Student: The target is nicotinamide-nucleotide amidohydrolase PncC from Lachnospiraceae.

Target sequence: MKQEEKVVEILKKHQLKLTTIESCTAGAIAARIVDVPGASEVFEQGFVTYSNEAKMRAVKVREEIFEKYGAVSGECAKEMVYGGLLEAKADIAVSATGFAGPSGGWEAPVGTVFIGCGFAKDIQVREYHLNGSRSKVREEAVACAICQLYDYLSEHFEHL

Starting minibinder: GRSRIDLYREAVRELARTNPELYALFLSPDITPEQREEIRAELRRILSPEVFEGFEAFLASVQ

Computed backbone of the complex, before any changes:
Amino acid sequence: MKQEEKVVEILKKHQLKLTTIESCTAGAIAARIVDVPGASEVFEQGFVTYSNEAKMRAVKVREEIFEKYGAVSGECAKEMVYGGLLEAKADIAVSATGFAGPSGGWEAPVGTVFIGCGFAKDIQVREYHLNGSRSKVREEAVACAICQLYDYLSEHFEHL
Amino acid sequence: GRSRIDLYREAVRELARTNPELYALFLSPDITPEQREEIRAELRRILSPEVFEGFEAFLASVQ
């Protein structure tokens, strides 16, 4: 069974609503979730926040986060989760922000992706260093996000 | 029996339903101790003891 199928199965069993807040992955995490039959029971809304202004407007990331840490940072990934939970009225969220290339930025080199996921007050942020072309980094970021979300859910419901 | 996460989910959803302002505050970064206690007092008021204790236990386990 694919990891996204296991994710949806756990979410359905516990009646949890998932939201996604995506930058460099541009909606591909959400697409992977909705490929699973029955995903509409657990997924109503995702966000694509491709600019700093979009992150502020759509999911309430504070402007100081960009100034102090940058958009490609654990701090930004965490605030994207909080904003997504609030705006989508979701129980659990996964966020992704990173530099797929060809260049990075002042806060991180190309291939850096931060993925945050979790419930309110229990957000797991991981930093990934992915290699390859822009499309390869984006594809691997999606796989990492699904894997991290599955691992997170498994740790909370491991006796399933 | 109901898991801690099931009780936590019920608590947060009830807060969102009954007090959207405190729900938004709950999801805000960097809330003050006074704000934290305001949220806690409201949750105690609107929830059954079982659900409230489950919410508290979940938060204790992740902090």

All structures and outcomes here are computed predictions, with no measured affinity behind them.

What does Pro29Ser do to the binder?

Tutor: The mutant underperforms the starting design in silico by a wide margin. Pro29 sits in a loop against target Glu79, and with serine the binder cannot be placed reliably. Proline's rigid ring may hold that loop in shape.

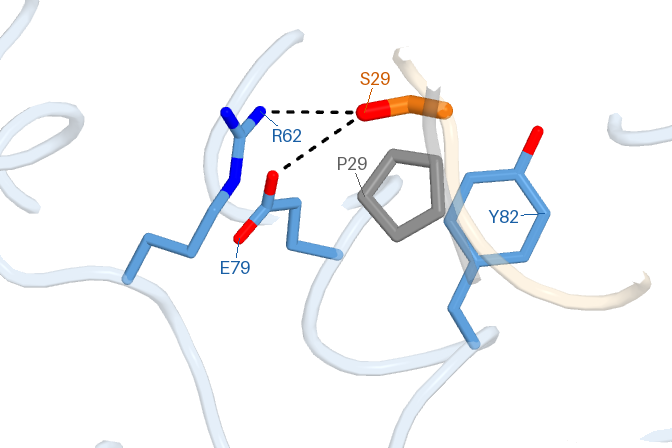
Pro29Ser near target Arg62, Glu79 and Tyr82, with the old side chain gray, the new one orange and target residues blue. Dashes in these pictures mark polar contacts in a single prediction; only those that persist from model to model count as bonds in the text.

Student: What about Phe26Glu, Leu27Met, Pro29Lys and Val62His together?

Tutor: This also underperforms badly. The original residues touch target Ala120 and Lys121, Leu85 and Leu86, Glu79, and Asp122, respectively, whereas the mutant has no dependable binding mode. Losing proline again may contribute, but no single mutation can be blamed.

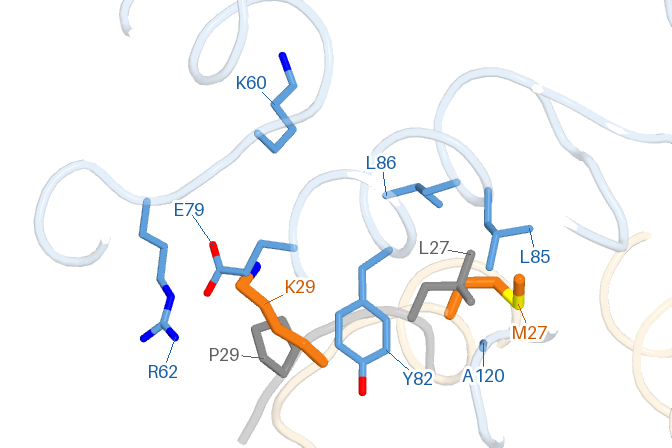
Leu27Met and Pro29Lys with target Lys60, Arg62, Glu79, Tyr82, Leu85, Leu86 and Ala120.

Student: And Asp6Ser, in the first helix?

Tutor: It comes out about level, so aspartate stays. The hydrogen bond to target His14 disappears, and binder Tyr8 leaves target Phe119. Binder Arg9 gains contacts with the target's Gln15 backbone and Asp91, which may compensate.

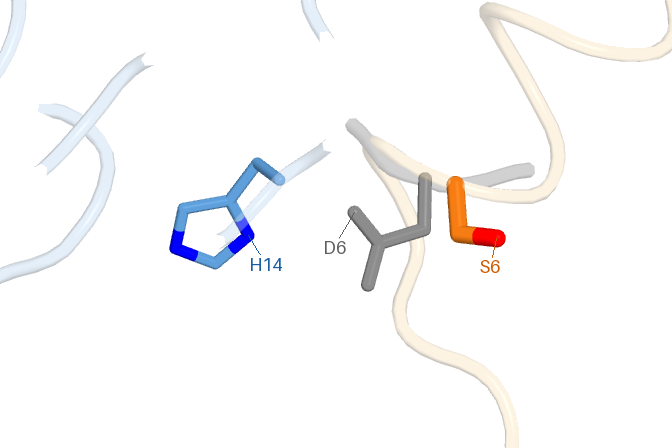
Asp6Ser beside target His14.

Student: How does Asp30Gln fare?

Tutor: It underperforms in silico. The loop aspartate forms a salt bridge with target Arg62, which neutral glutamine only grazes. That suggests the negative charge matters.

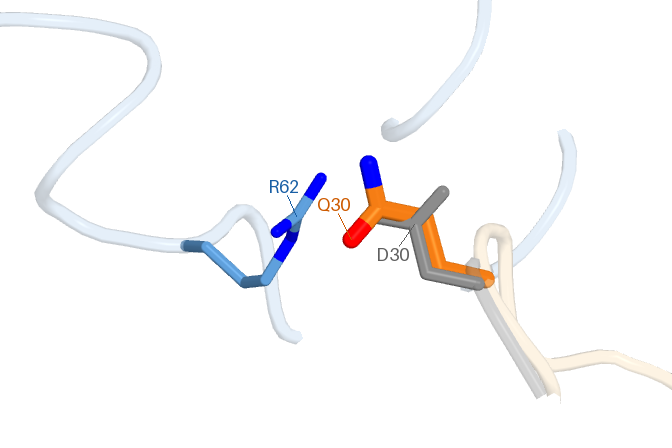
Asp30Gln beside target Arg62.

Student: What happens with Phe26Tyr?

Tutor: This one outperforms the start and becomes the best design so far. Either ring, on the second helix, rests against target Ala120 and Lys121, and the backbone hydrogen bond to Lys121 persists. The contacts don't explain why the added hydroxyl helps.

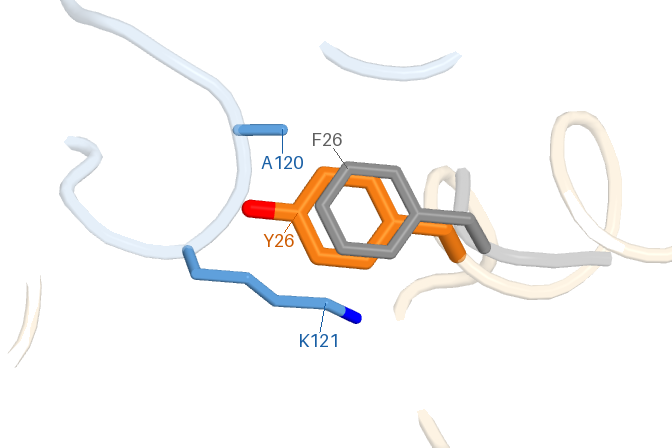
Phe26Tyr with target Ala120 and Lys121.

Student: And adding Ala16Arg?

Tutor: It outperforms the best design so far and is kept. Alanine has no lasting contact from this spot on the first helix. The longer arginine lies along target Lys89 and hydrogen-bonds to its backbone, plausibly providing an extra anchor.

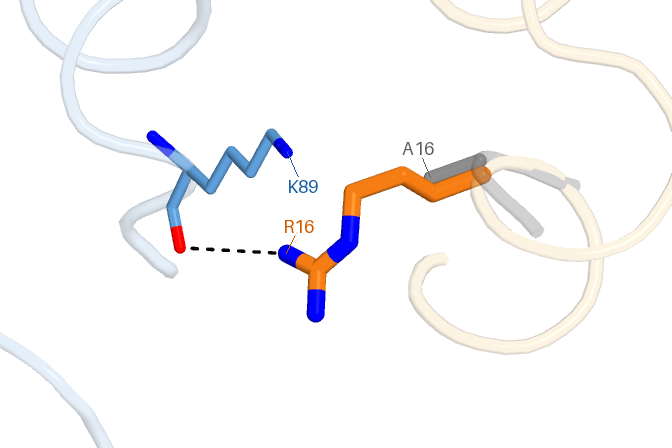
Ala16Arg beside target Lys89.

Student: What does Asp6Ala do?

Tutor: The mutant underperforms in silico. It loses the hydrogen bond to target His14, but so does serine, at no evident cost in the starting design. A polar side chain may be preferable here, though the differing backgrounds leave that uncertain.

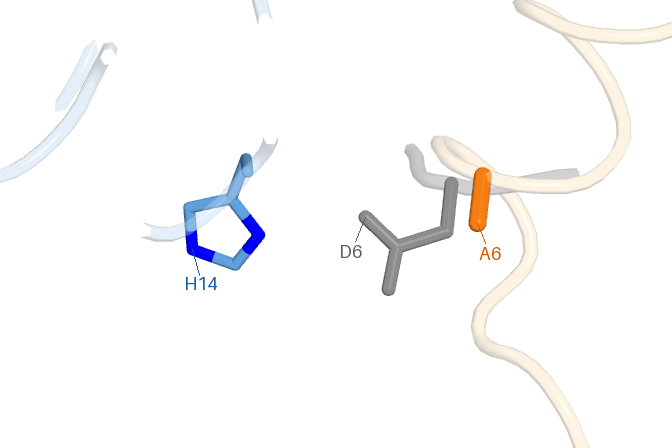
Asp6Ala beside target His14.

Student: Suppose Asp6Glu, Arg16Ala, Leu25Phe and Val62Glu come together?

Tutor: They underperform heavily, with no trustworthy placement on the target. Beforehand, binder Asp6 bonds to target His14, Arg16 holds target Lys89, and Leu25 has no stable contact. Val62 touches target Asp122 and His156, so glutamate there might be repelled by the aspartate, but its effect isn't isolated.

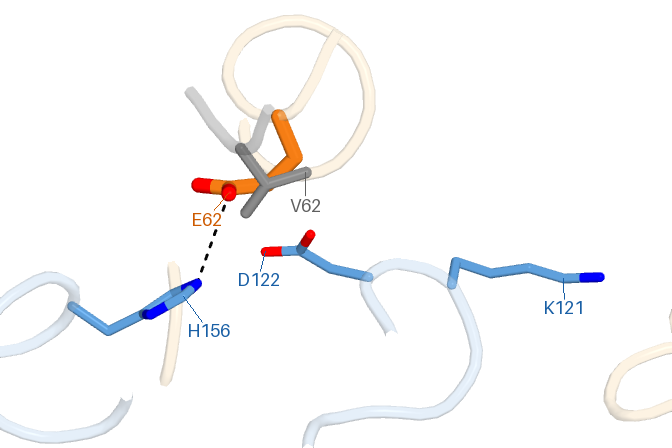
Val62Glu with target Lys121, Asp122 and His156.

Student: How about Ile5Met?

Tutor: In silico, it underperforms by a long way. Isoleucine on the first helix nestles against target Leu16, Phe119 and Phe157, while methionine leaves the complex unresolved. This hydrophobic patch may prefer a compact, branched side chain to a long, flexible one.

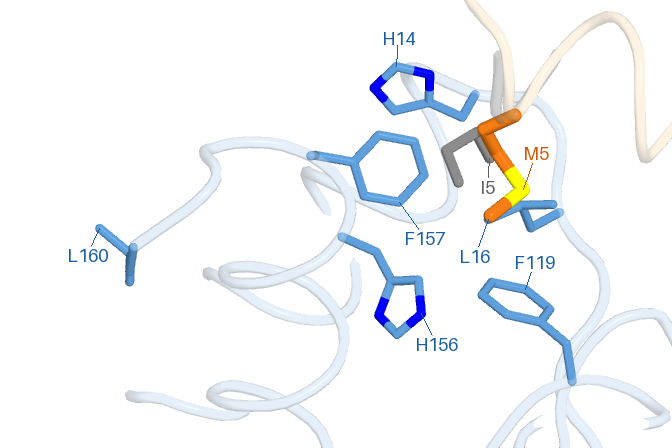
Ile5Met with target residues including Leu16, Phe119 and Phe157.

Student: And Arg13Lys?

Tutor: That greatly underperforms too. From the first helix, arginine hydrogen-bonds to the target's Gln15 backbone and forms a salt bridge with its Asp91. Lysine keeps the charge but yields no convincing complex, perhaps because its single amine cannot serve both partners as arginine's broad guanidinium group does.

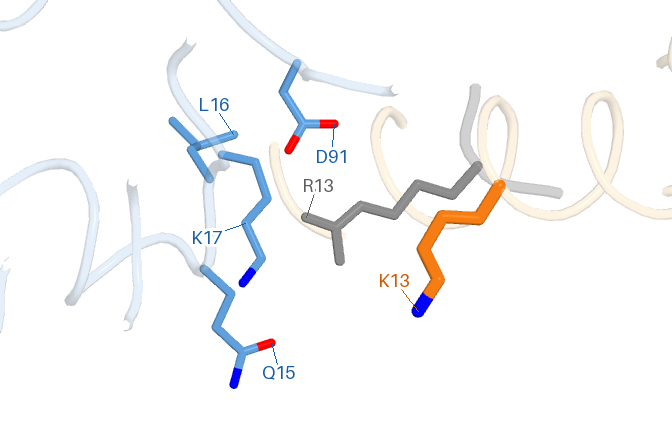
Arg13Lys with target Gln15, Leu16, Lys17 and Asp91.

Student: What comes of Ile5Val?

Tutor: It roughly matches the best design so far, which stays unchanged. Valine loses target Leu16 but still reaches Phe119 and Phe157. Like isoleucine, it branches close to the backbone, which may be why it is tolerated where methionine isn't.

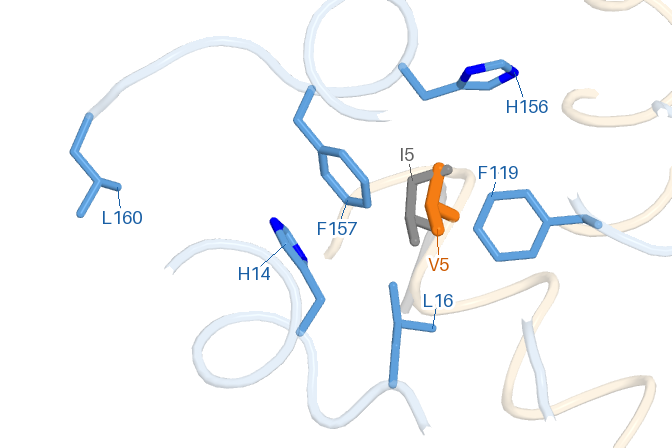
Ile5Val with target residues including Leu16, Phe119 and Phe157.

Student: What about Arg13Asn?

Tutor: The mutant underperforms severely in silico. Short, neutral asparagine holds neither target Gln15 nor Asp91. Binder Arg9 picks up both, but hydrogen bonds to target His14 and Ala120 are lost. Taken with lysine, this suggests the position needs arginine's reach and shape as well as its charge.

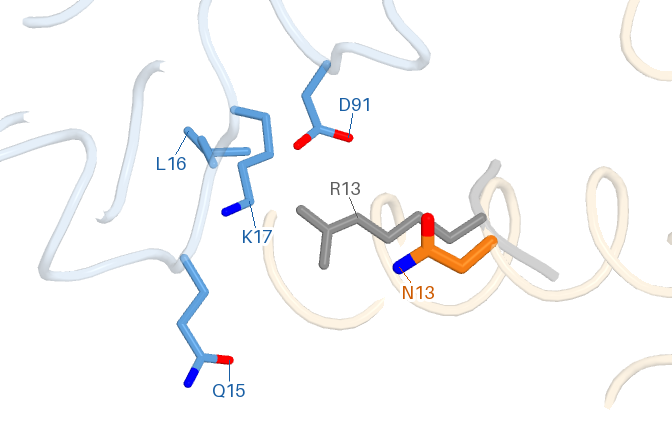
Arg13Asn with target Gln15, Leu16, Lys17 and Asp91.

Student: And Asp30Pro?

Tutor: It underperforms sharply, and the binder's position becomes uncertain. Like glutamine, proline cannot form the salt bridge to target Arg62. It also restricts the backbone, which may distort the loop.

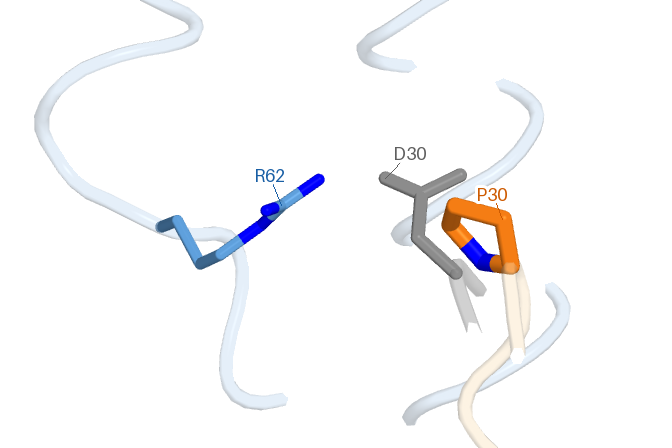
Asp30Pro near target Arg62, with the mutant laid onto the earlier design's pose.

Student: How do Arg4Lys, Ile5Val, Leu27Ile and Leu59Met do together?

Tutor: They outperform the best design so far in silico, and all four carry forward. Lys4 reaches target Leu160, where arginine had no steady partner. Val5 keeps target Leu16 and Phe157 but loses Phe119. Ile27 adds target Tyr82 to Leu85 and Leu86, and Met59, on the fourth helix, settles against target Lys121, which leucine only brushed. Broader packing may outweigh binder Tyr8's lost hydrogen bond to the target's Ala120 backbone, but no one mutation can take the credit.

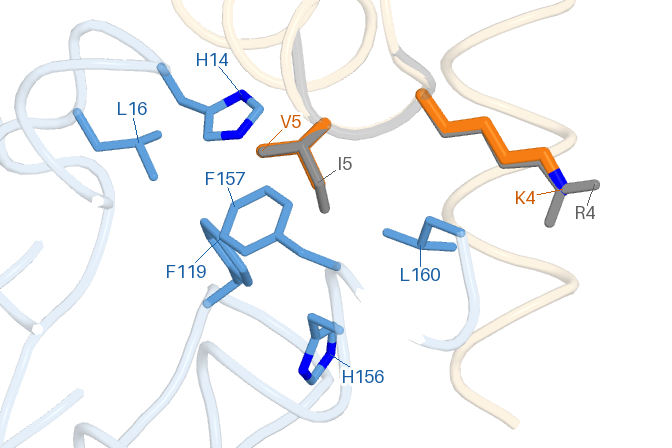
Ile5Val and Arg4Lys with target residues including Leu16, Phe119, Phe157 and Leu160.

Student: What does Phe58Val do?

Tutor: It underperforms by a large margin. The ring on the fourth helix spans target Phe119, His156 and Leu160, and with valine no reliable arrangement emerges. Valine is probably too small to cover that surface.

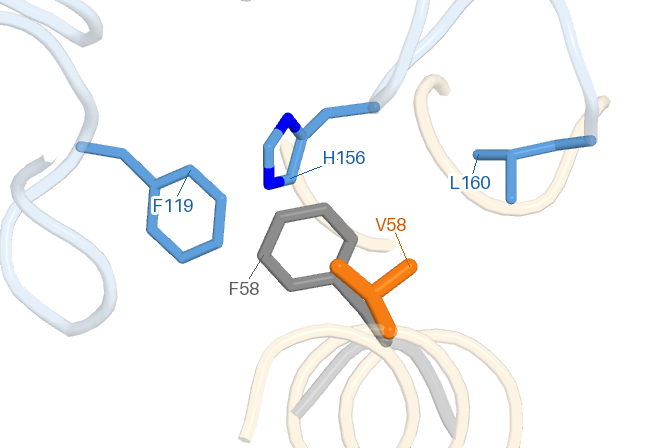
Phe58Val with target Phe119, His156 and Leu160.

Student: And Tyr8Met?

Tutor: This mutant outperforms the best design so far in silico and replaces it. Methionine on the first helix meets target Phe119, as tyrosine did. Binder Val5 trades target Leu16 for Phe119 and His156, while binder Lys4 and Phe58 leave target Leu160. With tyrosine's hydrogen bond already gone, a flexible hydrophobic chain may let this patch fit more comfortably.

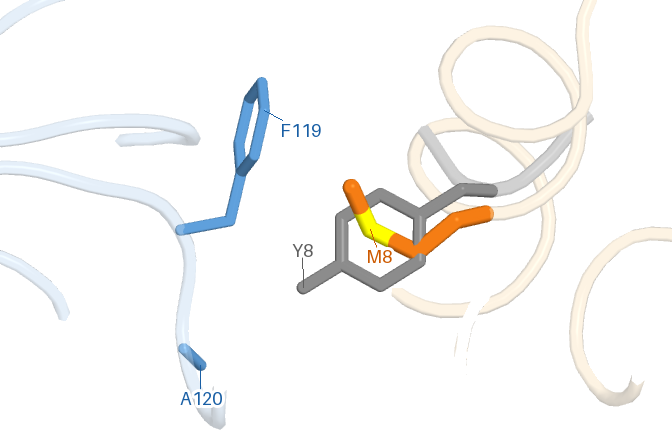
Tyr8Met with target Phe119 and Ala120.

Student: Which design is best overall?

Tutor: That one, which far outperforms the start in silico. It carries Arg4Lys, Ile5Val, Tyr8Met, Ala16Arg, Phe26Tyr, Leu27Ile and Leu59Met, and its interface is predicted with confidence.

Final sequence: GRSKVDLMREAVRELRRTNPELYALYISPDITPEQREEIRAELRRILSPEVFEGFEAFMASVQ

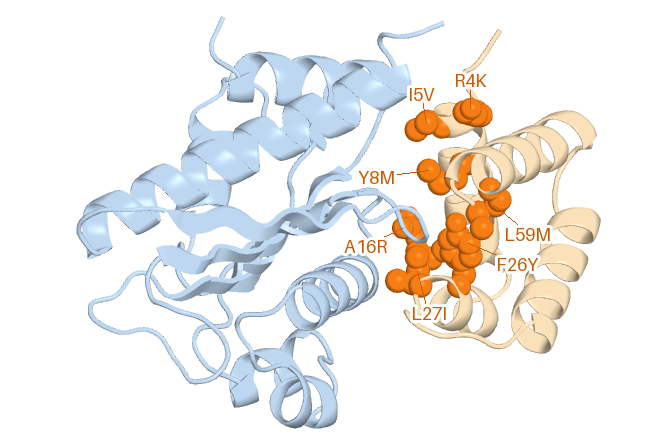
The final complex, with the target pale blue, the binder pale orange and side chains that differ from the start as orange spheres.

Student: So what does this target want from a binder?

Tutor: The predictions favor hydrophobic cover around target Phe119: branched valine or isoleucine at binder position 5, methionine at 8 and a large ring at 58. They also favor tyrosine at 26, against target Ala120 and Lys121. Binder Ile27 and Met59 extend the packing, though their support comes only from a combined mutant.

Among polar contacts, they favor arginine at 13 for target Gln15 and Asp91, arginine at 16 for target Lys89, and aspartate at 30 for target Arg62, with proline beside it at 29. Aspartate or serine appears acceptable at 6.

They argue against methionine at 5, alanine at 6, valine at 58, and replacing Arg13, Pro29 or Asp30. Keeping a residue's charge or hydrophobicity is not always enough, because its shape seems to matter too.